The target was 2,4-dihydroxyhept-2-ene-1,7-dioic acid aldolase from Pseudomonadota, of which the sequence used may represent one domain. The site lay across several β-strands and their adjoining loops, where isoleucines sat among polar and charged residues.

Target sequence: MTTQTLTATSIANIRTEKARGYLIQLCKHFAHKIDATFADNKGRIAFGAGVCELNAEDENILIAQVSTANETQLTTLEDVVERHLKRFALKEELSVQWVRD

Starting nanobody: QVQLQESGGGLVQPGGSLRLSCAASGSFRRMILMGWYRQAPGKQREQVATIFSNGDTYYADSVKGRFTISRDNAKNTVYLQMNSLKPEDTAVYYCNAFSLTRSGRLERSWGQGTQVTVSS

Backbone model:
């Protein structure tokens, strides 16, 4: 069985006026070890277990989409992304609610 | 691709009301959120209201208490009830959506806009 198919998907819509800032900060944080890039209010982080795609085109909404091969890996990536965002958000409490596709 | 069609704009006196509608059509796996932006002449486009797929809502401070966003999931249609309208609400109102495409990509769509004019 190949691991190329990322069929488990989850999306979080995160209300914040700092959407672009958090997108950049998250991508920069992971770029030291893995393929993490951003441009034009969009970001992509290629974790070994899957991919996180970020969208900050709306200045007040950060959209995070994680995709993995299975639901166990999906739970792990949801937690990784959420924990880092909440750690970056020193002056506000982020509400992160993942909706699985 | 998602197509968004706004309706319900027009001319209204200060203190009046309008209800905007935006119907989504086309091909998509899921609607993630829908909402409204507006742009007045010479100003930047600004967010007005958003409704998320879980039903949570957001309102810009300038419209809180006067505007209500709602949706009809069966019709993939979002509404903006605008009460107690003021001249500063005059703008083109644009429907906006983020959807998950059938291939699993996140895409943003815009309507063409509907004019709201508040003047005596």
């Amino acid at each position: 069985m190949t691991t190329q198919t990322l069929t488990a998907t989850s999306i979080a819509n995160i209300r914040t006026e700092k959407a672009r800032g958090y997108l950049i900060q998250l991508c920069k944080h992971f770029a030291h070890k893995i393929d993490a890039t951003f441009a034009d209010n969009k970001g992509r982080i290629a974790f070994g277990a899957g991919v996180c795609e970020l969208n900050a085109e709306d200045e007040n909404i950060l959209i995070a989409q994680v995709s993995t091969a299975n639901e166990t890996q999906l739970t792990t990536l949801e937690d990784v992304v959420e924990r880092h965002l909440k750690r970056f958000a020193l002056k506000e409490e982020l509400s992160v609610q993942w909706v699985r596709d | 691709q998602v197509q968004l069609q706004e309706s319900g704009g027009g001319l209204v006196q200060p203190g009046g009301s309008l209800r905007l509608s935006c119907a989504a059509s086309g091909s998509f796996r899921r609607m993630i959120l829908m909402g409204w932006y507006r742009q007045a002449p010479g100003k930047q486009r600004e967010q007005v209201a958003t409704i998320f797929s879980n039903g949570d809502t957001y309102y810009a401070d300038s419209v809180k208490g006067r505007f209500t966003i709602s949706r009809d999931n069966a019709k993939n249609t979002v509404y903006l009830q605008m009460n107690s309208l003021k001249p500063e609400d005059t703008a083109v109102y644009y429907c906006n959506a983020f959807s998950l495409t059938r291939s699993g990509r996140l895409e943003r769509s815009w309507g063409q806009g509907t004019q709201v004019t508040v003047s005596s």

Both chains were numbered sequentially, with no antibody numbering scheme, and residues belong to the nanobody unless marked as the target's. All structures and effects on binding were a prediction model's estimates, presumably reasonable but never measured. Each design was built on and compared with the template, the best design up to that point.

## Design 1: G104R

G104R, in CDR3, was predicted to strengthen binding. Arginine kept glycine's backbone hydrogen bond to target Q65 and added no steady contact of its own. Elsewhere, D56 gained a salt bridge with target R15, while N54 lost a hydrogen bond to target Q97. The benefit may therefore have been indirect, perhaps through a less flexible loop. This design became the template.

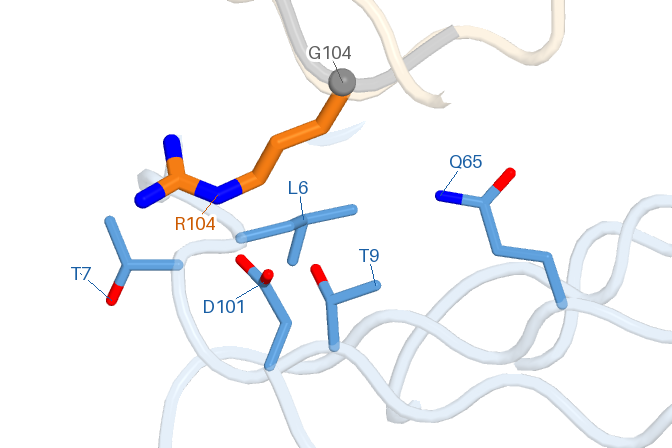
G104R, with the old side chain in gray, the new in orange and target residues, including T9, Q65 and D101, in blue. Throughout, dashed lines are the polar contacts of just the one model drawn; the text counts only contacts that most of the models share.

## Design 2: L100M

Predicted affinity fell with L100M. In CDR3, leucine had rested against target I11 and D101, whereas methionine touched target T9 and I11. A branched side chain may have fitted this spot better than a longer, more flexible one. The swap was dropped.

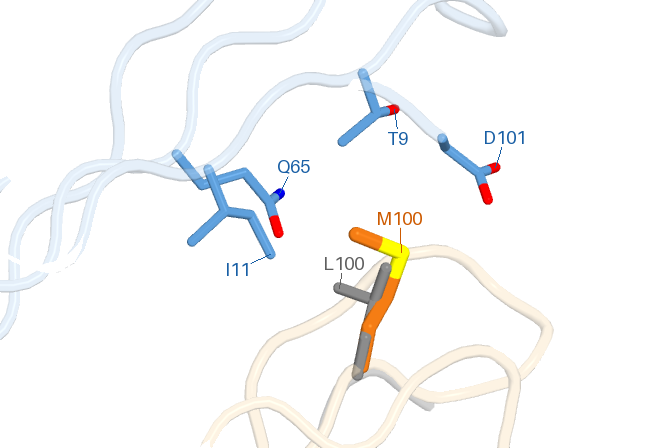
L100M beside target T9, I11, Q65 and D101.

## Design 3: I32S+Y58H+F98T

The calculation strongly disfavored I32S+Y58H+F98T and could not place the nanobody reliably. In the template, I32 of CDR1 had grazed target I11 and N13, Y58 of CDR2 had hydrogen-bonded to target N60, and F98 of CDR3 had covered target N55, E57 and I63. Shrinking all three plausibly removed too much nonpolar surface, although no one swap could be blamed.

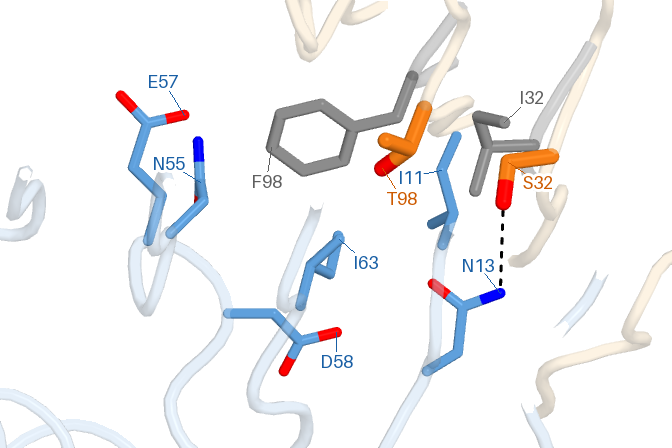
F98T and I32S near target I11, N13, N55, E57 and I63.

## Design 4: T57W+R104Y+L106F

T57W+R104Y+L106F was expected to be a much weaker binder, and its position on the target was uncertain. T57 and R104 had made backbone hydrogen bonds to target R15 and Q65, respectively, and L106 had leaned on target I63. Three new aromatic rings may have crowded these close approaches. The template was retained.

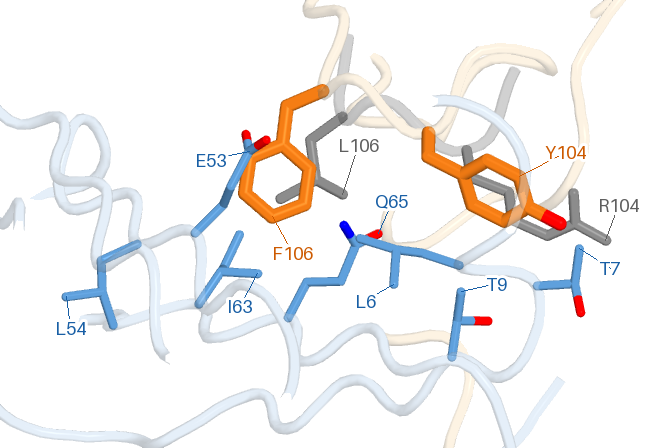
L106F and R104Y near target T9, E53, I63 and Q65.

## Design 5: T50S+D56S+R105L

T50S+D56S+R105L was predicted to weaken binding. Position 50 only brushed target I61 with either side chain, and position 105 had no lasting contact before or after. The clearest local change was the loss of the salt bridge from D56 of CDR2 to target R15. This may have contributed, since hydrogen bonds gained by Q47 and N54 did not rescue the design.

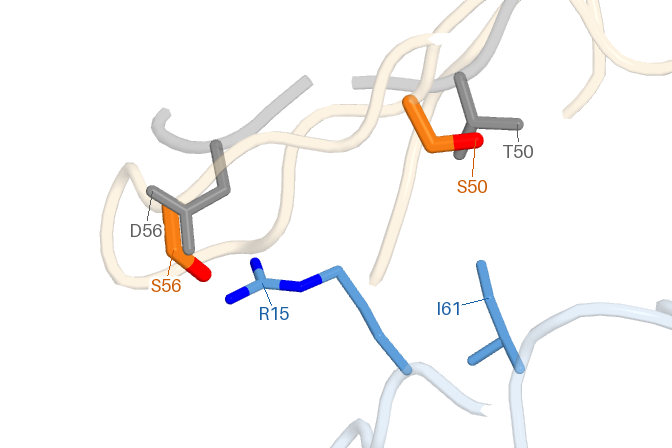
T50S and D56S beside target R15 and I61.

## Design 6: R29L+L100I+L106N

With R29L+L100I+L106N, predicted affinity fell sharply. Leucine at CDR1 position 29 could not replace arginine's salt bridge with target D101, and I100 touched target I11 but no longer D101. N106 traded nonpolar contact with target I63 for hydrogen bonds to target E53 and Q65. Such bonds compete with water, and they apparently did not repay the combined losses.

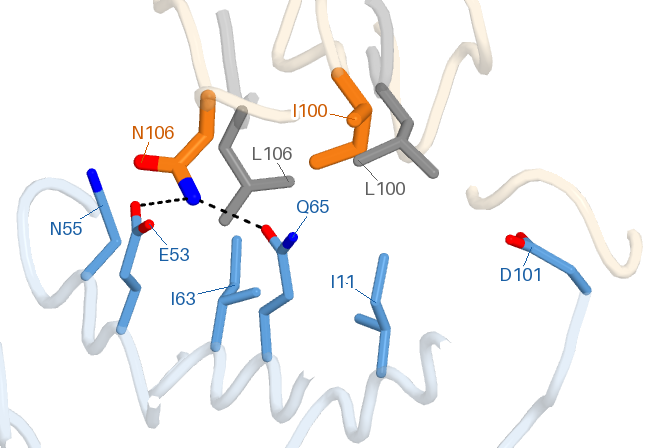
L106N and L100I among target I11, E53, I63, Q65 and D101.

## Design 7: I32Y

I32Y alone was strongly disfavored by the calculation, which no longer settled on a binding mode. Isoleucine had made only light contact with target I11 and N13, but that evidently did not imply spare room. Tyrosine was probably too bulky here or disturbed the shape of CDR1, and I32 stayed.

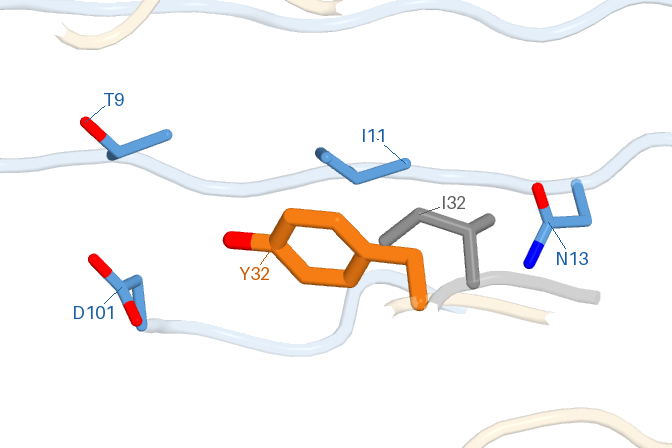
I32Y near target T9, I11, N13 and D101.

## Design 8: R30S+F52L+Y58R

R30S+F52L+Y58R was expected to be a stronger binder. S30 gave up a salt bridge with target D101, while L52 preserved phenylalanine's contacts with target N13, R15 and I61. R58 kept tyrosine's hydrogen bond to target N60 and added a salt bridge with target E17. T50 and the D56 backbone also gained hydrogen bonds to target R15. The richer polar network around CDR2 offered a plausible explanation, and all three swaps entered the template.

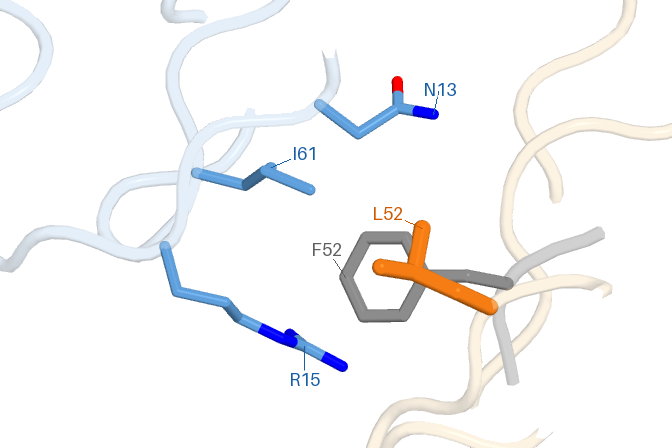
F52L against target N13, R15 and I61.

## Design 9: S103L

S103L left predicted affinity essentially unchanged. Neither serine nor leucine at this CDR3 position made steady contact with the target, so the added nonpolar surface presumably had nothing to cover. Serine was kept.

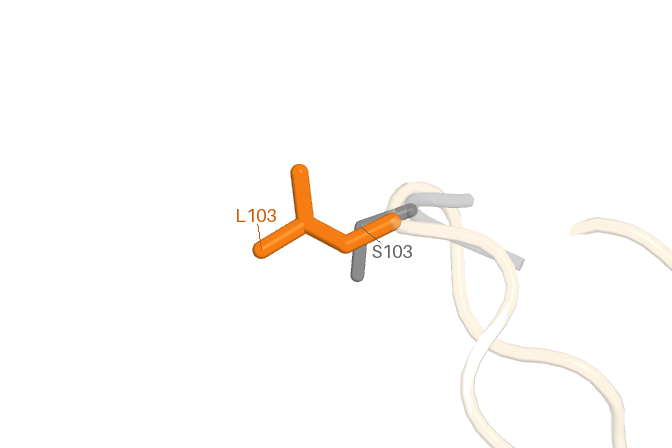
S103L, with no target residue close enough to be drawn.

## Design 10: L33N+L52T+R108I

L33N+L52T+R108I was predicted to weaken binding greatly, and no dependable complex emerged. L33 and L52 had both lain against target I61, and R108 had hydrogen-bonded to the backbone of target E57. The swaps put polar groups beside a hydrophobic residue and removed a hydrogen-bond donor from CDR3, either of which could have been costly.

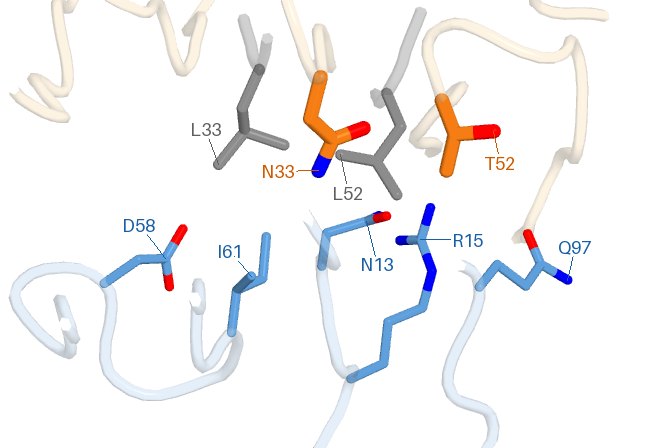
L52T and L33N near target N13, R15, D58 and I61.

## Design 11: L52F+N54D+R58D

Predicted affinity dropped steeply for L52F+N54D+R58D. F52 contacted target R15 and I61 but not N13, and D54 lost asparagine's faint contact with target Q97. Aspartate at position 58 still hydrogen-bonded to target N60, but the salt bridge with target E17 disappeared, as did two hydrogen bonds to target R15. Added negative charge near the target's acidic residues was a likely, though unisolated, cause.

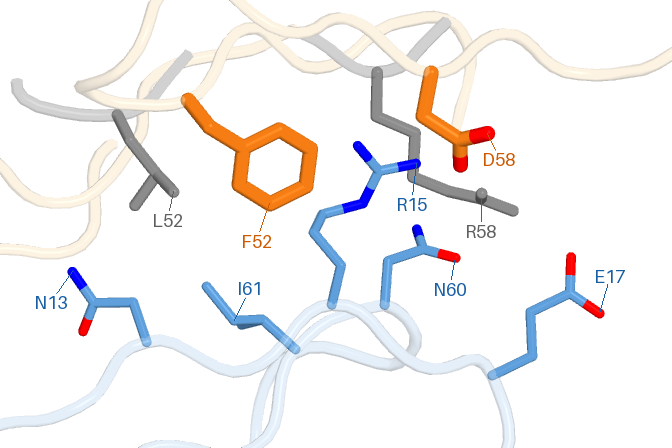
L52F and R58D near target N13, R15, E17, N60 and I61.

## Design 12: D56E+F98Q+L106K

The calculation weighed heavily against D56E+F98Q+L106K and left the docking unresolved. D56 had formed a salt bridge with target R15, and F98 and L106 had together covered target I63. Glutamate conserved the charge, so the likelier problem was surrounding that isoleucine with polar glutamine and charged lysine. None of these swaps was kept.

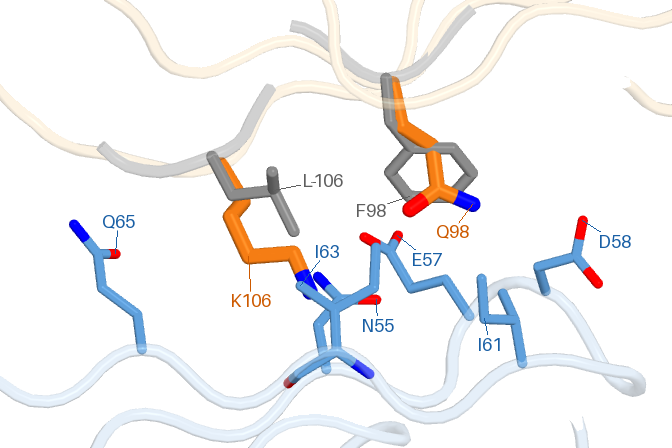
F98Q and L106K laid onto the template's pose, near target N55, E57, D58 and I63.

## Design 13: L33V+R58G+F98L

L33V+R58G+F98L was expected to bind more weakly. V33 only skimmed target I61, which leucine had contacted firmly, and G58 lost arginine's links to target E17 and N60. L98 still reached target I63 and now touched N55, but left target E57 and D58. The complex remained defined, suggesting that smaller nonpolar residues could maintain the arrangement while filling it less well.

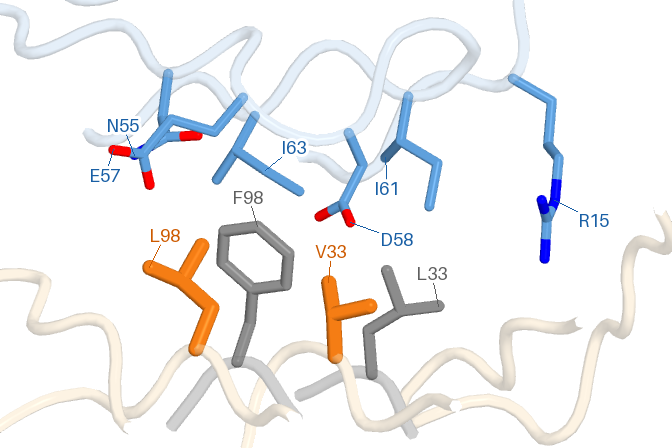
F98L and L33V near target N55, E57, D58, I61 and I63.

## Design 14: L52F+R104L+L106I

L52F+R104L+L106I was favored by the calculation. F52 held the same three target residues as leucine. I106 extended the contacts with target N55 and I63 to target E53 and Q65. L104 sat only loosely against the target, giving up arginine's salt bridge with target D101 and the backbone bond to target Q65, while R29 gained hydrogen bonds to target T9 and the T7 backbone. Broader packing and a better-seated R29 may have outweighed those losses, and this design became the template.

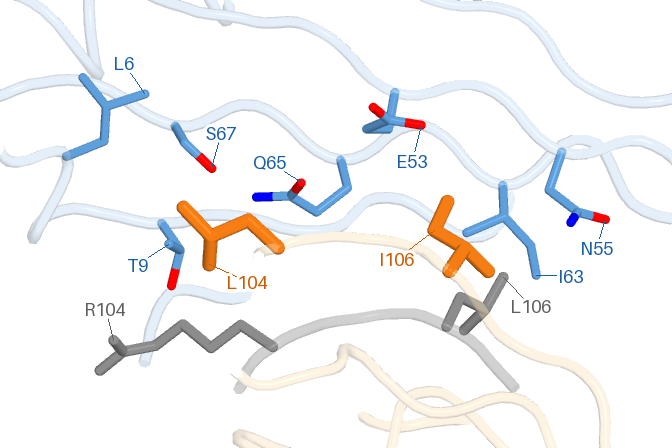
L106I and R104L among target T9, E53, N55, I63 and Q65.

## Design 15: R58D+F98H+R105P

R58D+F98H+R105P brought a large fall in predicted affinity, with no trustworthy placement of the nanobody. In the template, R58 had formed a salt bridge with target D58, F98 had spanned target N55, E57, D58 and I63, and R105 had paired with target E53 despite the nearby target R44. Charge reversal, a more polar ring and proline's backbone constraint could each have interfered.

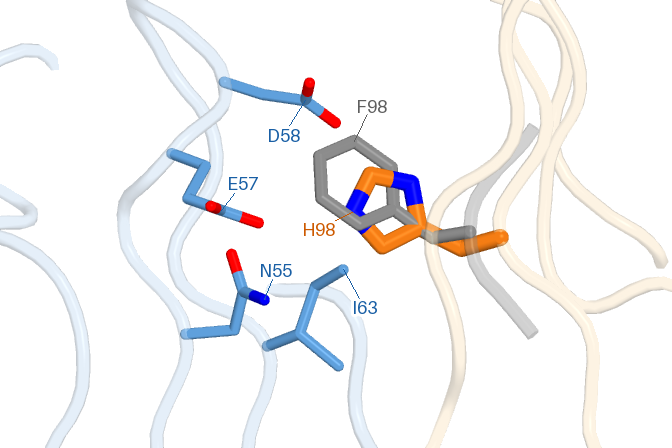
F98H beside target N55, E57, D58 and I63.

## Design 16: R108Q

R108Q was predicted to weaken binding. Glutamine still lay against target E57 but lost arginine's hydrogen bond to its backbone, and a new bond from S30 to target D101 did not compensate. Arginine's reach and positive charge probably suited this acidic loop better.

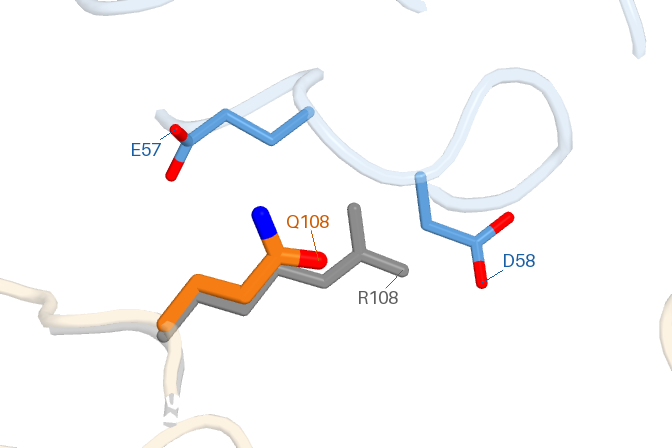
R108Q beside target E57 and D58.

## What the predictions favored

Design 14 was the best overall, with a confidently modelled interface and far stronger predicted binding than the starting nanobody. Its net swaps were R30S+Y58R+G104L+L106I.

Final nanobody: QVQLQESGGGLVQPGGSLRLSCAASGSFRSMILMGWYRQAPGKQREQVATIFSNGDTRYADSVKGRFTISRDNAKNTVYLQMNSLKPEDTAVYYCNAFSLTRSLRIERSWGQGTQVTVSS

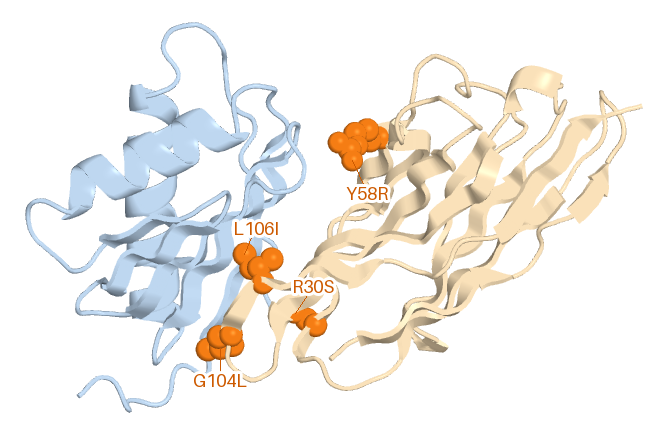
The final complex, with the target in pale blue, the nanobody in pale orange and side chains that differ from the start as orange spheres.

The predictions favored a nonpolar center over target I11, I61 and I63: I32 and L33 from CDR1, phenylalanine or leucine at 52 from CDR2, and F98, L100 and isoleucine or leucine at 106 from CDR3. Around it they favored arginines facing acidic target residues, with R29 at target D101, R58 at target E17 or D58, and R108 at target E57. Position 103 tolerated leucine without benefit, and position 104 accepted arginine or leucine.

Single swaps argued against tyrosine at 32, methionine at 100 and glutamine at 108. Combined swaps argued, less directly, for keeping phenylalanine at 98 and avoiding aspartate at 58, several new aromatic rings at once, and polar side chains over target I61 and I63.